Client: A phenylalanine sits in a loop at the site I want to bind, on a cysteine-rich small domain-containing protein from Methanocella.

The target is: MRYYVKNKTLVIKGDFDGISTGINGGRGRVRTVINHEVGKNFNEPDPMQYLDGVADSLAVERPYFGFMTAVHMTNLCIVSDRLVTAFITAGVSNQCHDPGVPGTINILLVIPGRMTEGALSSAIITATEAKAKALFEMGFDFTGTTTDAVAVLTEPRETGICEPPRYEYSGTATEIGQSIYRCVKKGVTEGIKRQHRIGEESALRSRLFVLASGDDGFRWIEFPPEKRGKGACKYYPCHYEGQDCTYCFCPLYPCEDPELGEWIMSSSGCPVWGCKDCTLLHHPEAAKHLTKHPEAPVAELKKIRASNGTQ

My starting minibinder, 70 residues long, is: DREALYIEVFKILLKSKKEPDVDPDDLSKVVSLFLDGVKLKEAEKILRDKKVEDEIVEEVLDYFKKKANQ

A model of the two together, with the target as the first chain:
Amino acid sequence: MRYYVKNKTLVIKGDFDGISTGINGGRGRVRTVINHEVGKNFNEPDPMQYLDGVADSLAVERPYFGFMTAVHMTNLCIVSDRLVTAFITAGVSNQCHDPGVPGTINILLVIPGRMTEGALSSAIITATEAKAKALFEMGFDFTGTTTDAVAVLTEPRETGICEPPRYEYSGTATEIGQSIYRCVKKGVTEGIKRQHRIGEESALRSRLFVLASGDDGFRWIEFPPEKRGKGACKYYPCHYEGQDCTYCFCPLYPCEDPELGEWIMSSSGCPVWGCKDCTLLHHPEAAKHLTKHPEAPVAELKKIRASNGTQ
Amino acid sequence: DREALYIEVFKILLKSKKEPDVDPDDLSKVVSLFLDGVKLKEAEKILRDKKVEDEIVEEVLDYFKKKANQ
């Protein structure tokens, strides 16, 4: 799986077996999932045709599942543990059925493994329960907006050290269901706070969240640009003097490039991508290029590093 | 608690039958005016300038008045 944001659009690339309630939805295999930001005055008569134009402009691989949102894509929450990555845009602006405003809580789940048909369907239930709980805990008396959408996307990983997991069930009695529930509840809560500037720094945050998973909880990790690098981070330089820290939490993880890392069996029996010595995105010109071209493949970034790293 | 106060005022504004022009910066300012000396007249002016209808403005001000007495 690879993801990036370009032209107010989240793009998630892979080879997915999944289910979606959104545009081009249903049950099927897709190469791309997109979540596109629209303005509050959006009123296109054929939203599928409009989104196809967005997909073409981004040269995404087809078939695709599509979503639209009035949530600013800078308020995207990415919540991940070992089992699930959740991509969430969340806002609560259209309880009154405002014309031309698309759904405001979109939940995109990427699960490295396989799911039965029942587990795919149950994951929608688990995600919906977590969304509703997040809203209730925040003090709202509704369970969602009128246009909320969910996608569940599975892509088994070929690690070479174990078989990809297979999930028969995804309710909260299962480990995967508990992971979905925690990631979605957190992502909806934080997404609403960012979109509506609830709290002092919500609107200034980076678009990428990585929760440090543990046996007893998650911590939201925020790394705004002013808290990174020389003079701001107490761990600088974690690799070398003069390193770029823009992508300190690598958005390409796990990139699966054998020159940059390897699969390692954890003590828990889950494979993890080990890349402790990788400095690709600590190279200033590679980081700058990825900022300008968020879709850039790893091979292109490696070439840029090689061309400039000999200086 | 600023976050709880913000959420309660935001919930009141969601009851609007119209589409008021209140954005997050406006709401943050309204909450700050309450916290910084219960400046109800200034908060009212922001809400009315942003096209919040009379019923909703009154509900926000009533909430602030109750909160100020706690």

How do they meet?

Consultant: Every structure and outcome we discuss is a prediction, not a measurement. That residue is target Phe140, and the binder's first helix lays Phe10 and Lys11 against it. Binder Tyr6 and Ile7 rest on target Ile198, while binder Glu3 and Asp25 form salt bridges with target Lys193 and Arg197, respectively.

Client: What do the binder mutations Lys11Ser, Leu14Asn and Pro24Gln do together?

Consultant: They weaken predicted binding. Originally, Lys11 meets target Gly139 and Phe140, Leu14 grazes that same ring, and Pro24 in the second helix leans on target His196 and Arg197. The variant has no reliable placement. Losing nonpolar surface may hurt, but no single mutation can be blamed. We keep the start.

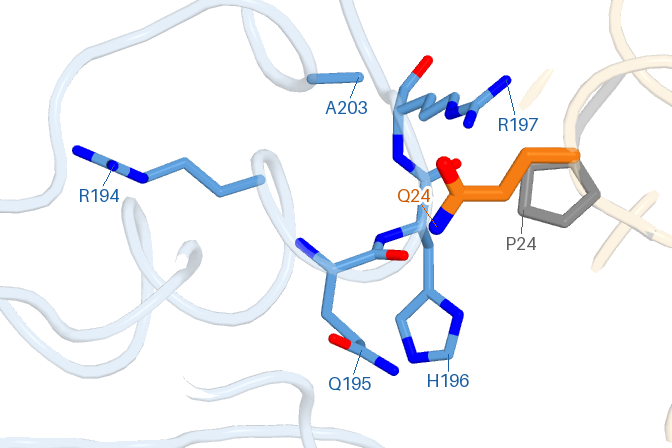
Pro24Gln near target His196 and Arg197, with the old side chain gray, the new one orange and target residues blue. Only one of the repeated predictions is pictured each time, with dashes for its possible hydrogen bonds; some don't hold up in repeat predictions, and the text doesn't count them.

Client: I'm considering ordering Glu19Asn. Does it bind better or worse?

Consultant: Neither; the prediction is about the same. Binder loop residue Glu19 lies near target Asp98, another negative charge, while asparagine makes no lasting contact. That repulsion seems to cost little, and the start stays.

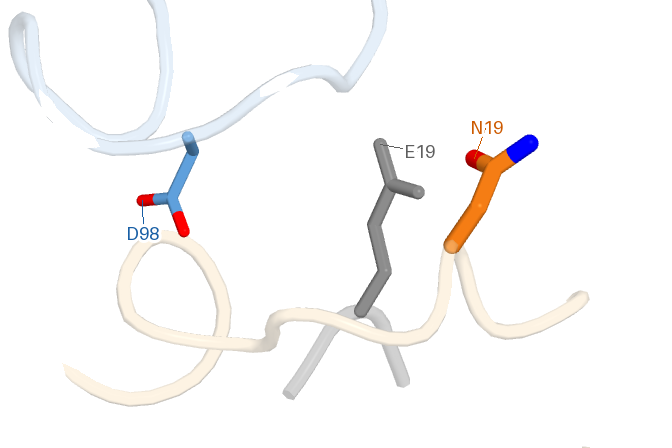
Glu19Asn beside target Asp98.

Client: What would you expect from Ile7Val, Lys11Arg and Asp25Glu?

Consultant: Expect weaker binding, likely. The original residues meet target Ile198, Phe140 and Arg197, respectively, and the variant's contacts are uncertain. Each mutation preserves chemical character but changes reach, so fit may matter at one or more of these positions. None is kept.

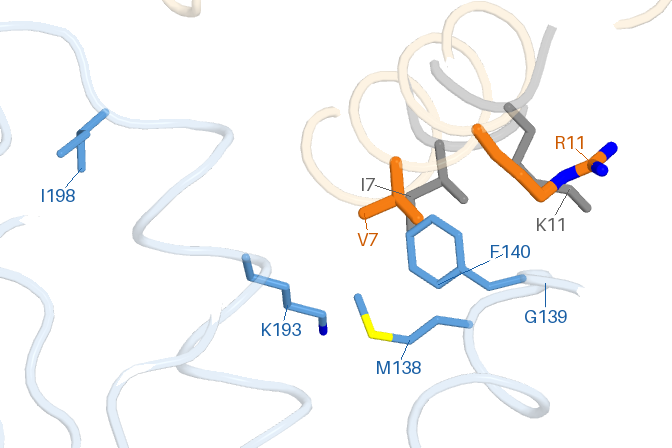
Lys11Arg and Ile7Val with target Gly139, Phe140 and Ile198.

Client: Does Glu3Asp with Tyr6Phe weaken binding?

Consultant: No, predicted binding looks unaffected. The binder loses its salt bridge to target Lys193 and the tyrosine's hydrogen bond to the backbone of target His196. However, Asp3 bonds to the backbone of target Gly199, and Ile7 and Leu14 gain packing against target Phe140 and Phe142, respectively. These changes may cancel out. We stay with the start.

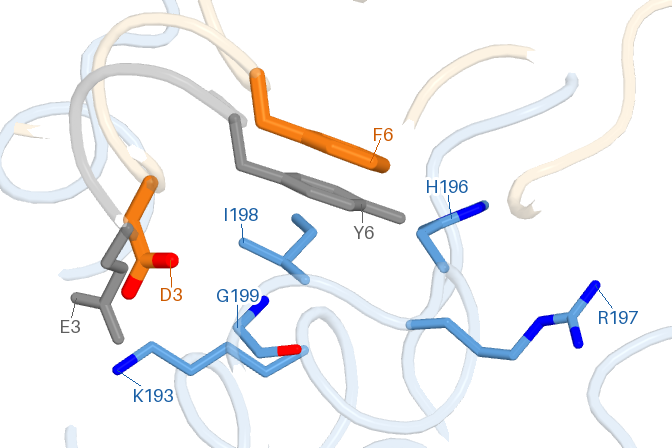
Tyr6Phe and Glu3Asp with target Lys193, His196 and Gly199.

Client: Might Ala4Lys with Ile7Leu bind more poorly?

Consultant: No; it is predicted to bind better, and becomes the best design so far. Position 4 has no stable contact either way, and Leu7, like isoleucine, rests on target Ile198. The binder shifts: Lys11 gains a hydrogen bond to the backbone of target Met138, while Tyr6 and Pro24 lose packing against target His196. Leucine's different branching may encourage this seating, though the two mutations aren't separated.

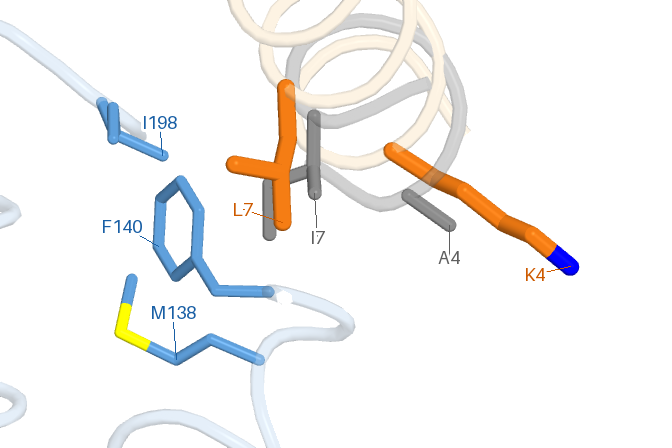
Ile7Leu and Ala4Lys with target Met138, Phe140 and Ile198.

Client: What does Tyr6Phe alone do to that design?

Consultant: It weakens predicted binding, so tyrosine stays. The ring still lies against target Arg197 and Ile198, but without the hydroxyl it cannot bond to the backbone of target His196. That bond probably helps; earlier, Asp3's new backbone bond may have covered its loss.

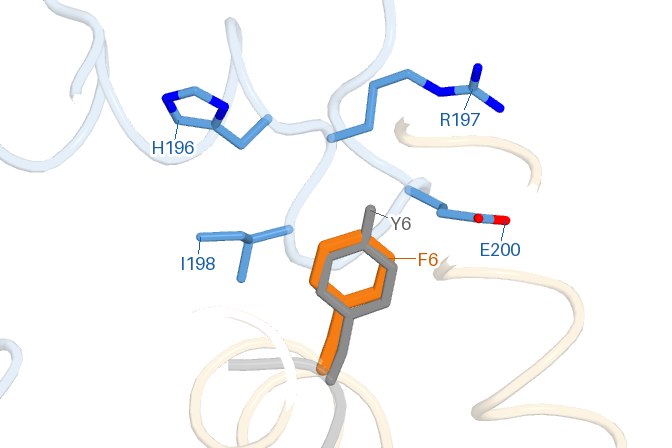
Tyr6Phe beside target His196, Arg197 and Ile198.

Client: If I order Glu3Asp, Leu7Val and Lys17Gly together, is binding better or worse?

Consultant: Far worse in the prediction, so we leave them. Glu3 pairs with target Lys193 and Leu7 covers target Ile198, while loop residue Lys17 has no regular partner. The variant finds no convincing arrangement. Shorter side chains may fail to span the gap, and glycine may loosen the loop.

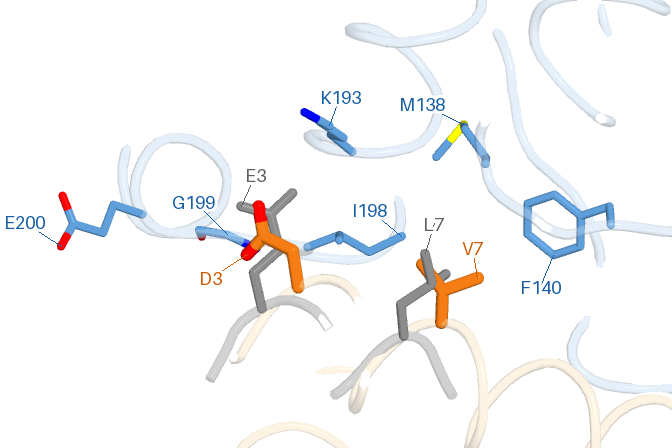
Glu3Asp and Leu7Val with target Lys193 and Ile198.

Client: What should I expect from Leu7Phe with Pro20Ile?

Consultant: Expect much weaker binding. Leu7 fits against target Ile198, whereas Pro20 in the binder's loop has no consistent contact. The new geometry is uncertain, but the ring could be too bulky, or the loop could need proline's stiffness. Neither carries forward.

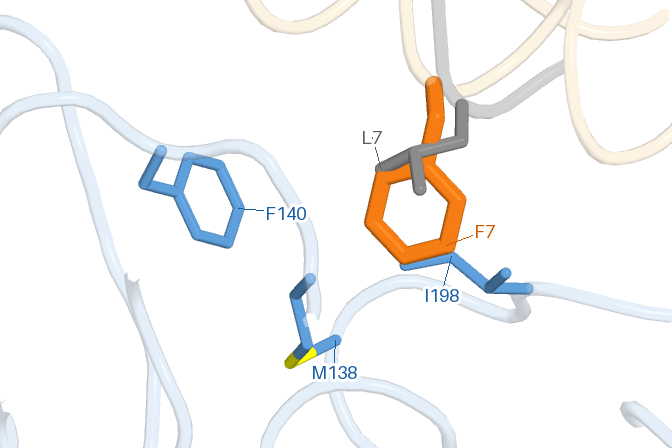
Leu7Phe among target Met138, Phe140 and Ile198.

Client: Does Lys11Ile weaken binding?

Consultant: No, it strengthens predicted binding, giving a new best design so far. Lysine's hydrogen bonds to the backbone of target Met138 and Gly139 disappear, yet isoleucine keeps the packing against target Gly139 and Phe140. This spot seems to reward nonpolar contact, perhaps because pulling a charged amine away from water costs more than its bonds repay.

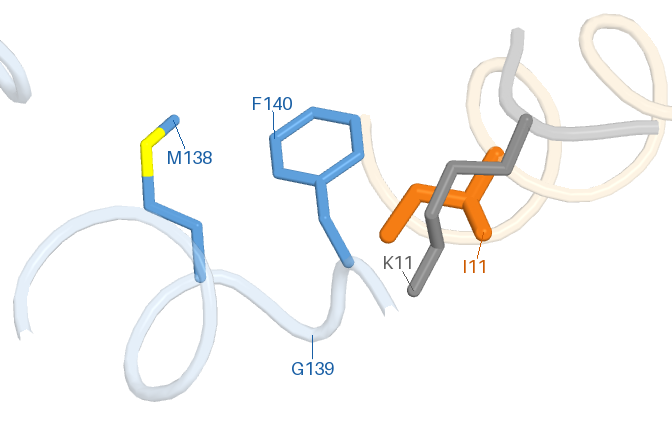
Lys11Ile beside target Met138, Gly139 and Phe140.

Client: Might Leu7Arg, Lys17Phe and Pro24Ser bind more poorly?

Consultant: Yes, far poorer binding is expected, and we drop them. Leu7 now touches target Met138 and Ile198, Pro24 meets target Arg197, and Lys17 remains unengaged. The variant cannot be placed with confidence. Putting arginine's charge into a greasy patch is a plausible cause, though it isn't isolated.

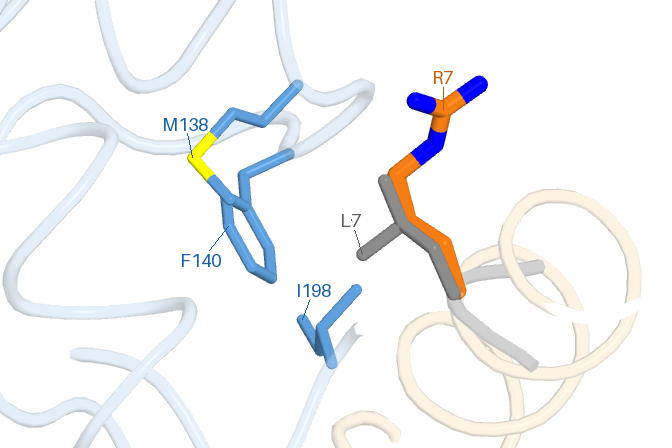
Leu7Arg among target Met138, Phe140 and Ile198.

Client: What does Glu19Arg do to binding?

Consultant: Nothing notable; predicted binding holds steady. Glu19 has no persistent partner in this design, and arginine only brushes target Pro99 and Gly100. Reversing the charge yields no salt bridge with target Asp98, and we keep glutamate.

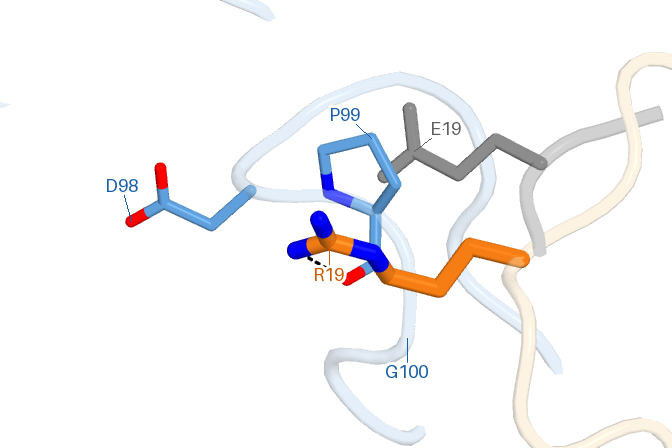
Glu19Arg near target Asp98, Pro99 and Gly100.

Client: Would Phe10Leu with Lys18Asn be a better or worse one to order?

Consultant: Worse; computed binding drops sharply. Phe10 spans target Val92, Phe140 and His196, but leucine reaches only the histidine, and Glu3 also loses touch with target Gly199. Position 18 stays unengaged either way, so losing the broad aromatic ring is the likelier cause. Neither mutation is kept.

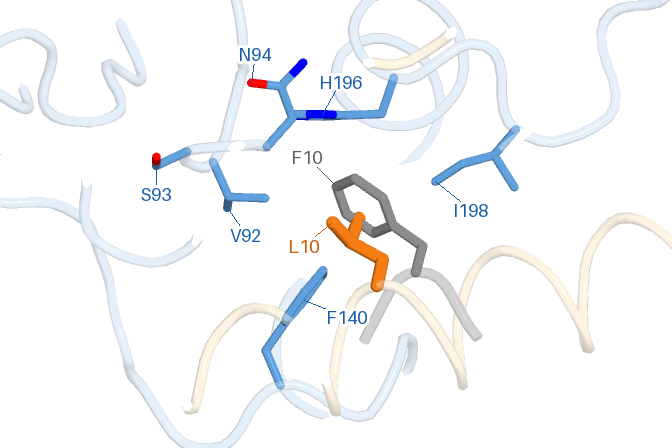
Phe10Leu among target Val92, Phe140 and His196.

Client: What would you expect from Tyr6Gln, Glu19Asn, Leu27Ile and Ser28Glu?

Consultant: Expect stronger binding, probably; all four enter the best design so far. Gln6 gives up tyrosine's packing and hydrogen-bonds to the target backbone at Gly199 instead of His196. Asn19 now bonds to target Asp98, although that mutation alone makes little difference in the starting design. Ile27 has no firm contact, and Glu28 sits near the like charge of target Glu201.

Elsewhere, Leu7 gains target Phe140, and Phe10 gains target Ile198 as Glu3 leaves it. The new bonds and packing may outweigh the repulsion, but no mutation earns individual credit.

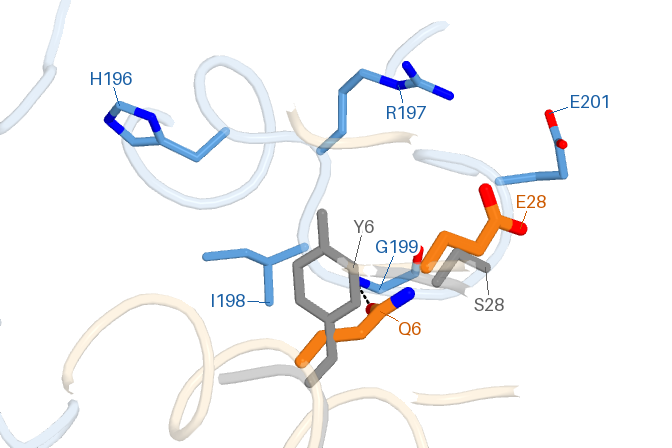
Tyr6Gln and Ser28Glu with target His196, Gly199 and Glu201.

Client: Do Glu3Phe, Phe10Val and Leu14Gln weaken binding?

Consultant: Yes, greatly, according to the prediction, so we pass. They remove the charge that pairs with target Lys193, shrink the central ring, and put a polar group where leucine meets target Ser93 and Phe140. No trustworthy bound structure emerges, and any of these could contribute.

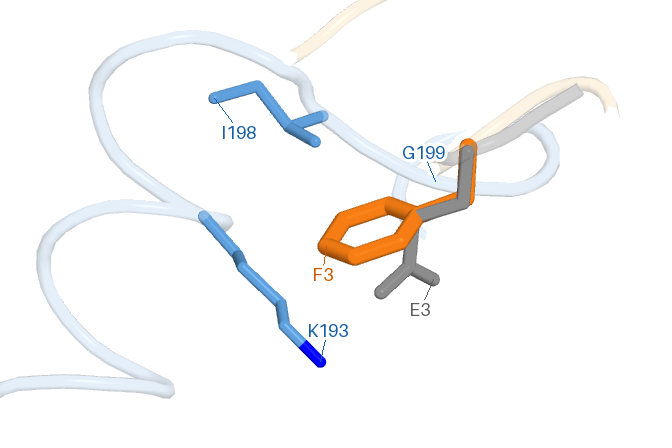
Glu3Phe near target Lys193, Ile198 and Gly199.

Client: Might Val22Pro, Leu35Glu and Val38Asn bind more poorly?

Consultant: No; modelled binding improves, and all three are kept. None of the old residues holds onto the target, and of the new ones only Pro22 skims target Ser93. Neighboring binder Asp21 gains a hydrogen bond to that serine, and Glu28 no longer crowds target Glu201. Proline may steady the loop, but the contacts don't explain any role for positions 35 and 38.

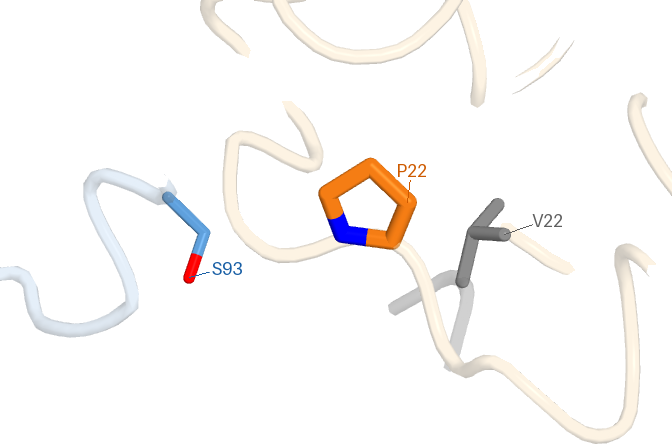
Val22Pro beside target Ser93.

Client: What do Leu7Phe, Phe10Thr, Pro20Ala and Asp21Tyr do?

Consultant: They weaken predicted binding severely, and none is adopted. Leu7 and Phe10 supply much of the nonpolar contact, while Pro20 rests on target His97 and Asp21 bonds to target Ser93. The variant's position is unresolved, plausibly because helix and loop contacts are disturbed together.

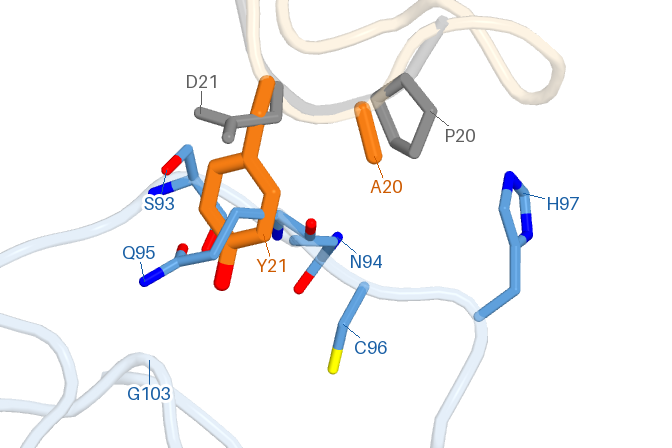
Asp21Tyr and Pro20Ala near target Ser93 and His97.

Client: Which design is best overall?

Consultant: The one carrying Ala4Lys, Tyr6Gln, Ile7Leu, Lys11Ile, Glu19Asn, Val22Pro, Leu27Ile, Ser28Glu, Leu35Glu and Val38Asn. It is predicted to bind far better than the start, with a confidently modelled interface.

Its sequence is: DREKLQLEVFIILLKSKKNPDPDPDDIEKVVSLFEDGNKLKEAEKILRDKKVEDEIVEEVLDYFKKKANQ

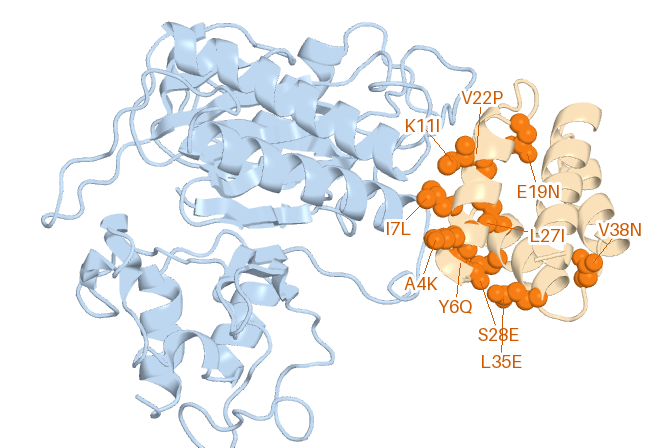
The whole final complex, with the target pale blue, the binder pale orange and side chains that differ from the start as orange spheres.

Client: So what does this target want from a binder?

Consultant: The predictions favor a nonpolar helix face around target Phe140. That means an aromatic Phe10, which also reaches target Val92, His196 and Ile198; a medium-sized Leu7 against target Met138 and Ile198; Ile11 over target Gly139; and Leu14 extending to target Phe142. Of these, only Ile11 is supported by a lone mutation.

Around that face, they favor polar partners: a hydrogen-bonding side chain at position 6 for the target backbone, acidic Glu3 and Asp25 for target Lys193 and Arg197, and Asp21 for target Ser93. Binder Pro20 and Pro24 add packing against target His97 and His196, respectively.

They disfavor removing position 6's hydrogen bond without a replacement. They also argue against shrinking Phe10, making Leu14 or Pro24 polar, or putting valine, phenylalanine or arginine at position 7, although those warnings all come from designs with several mutations.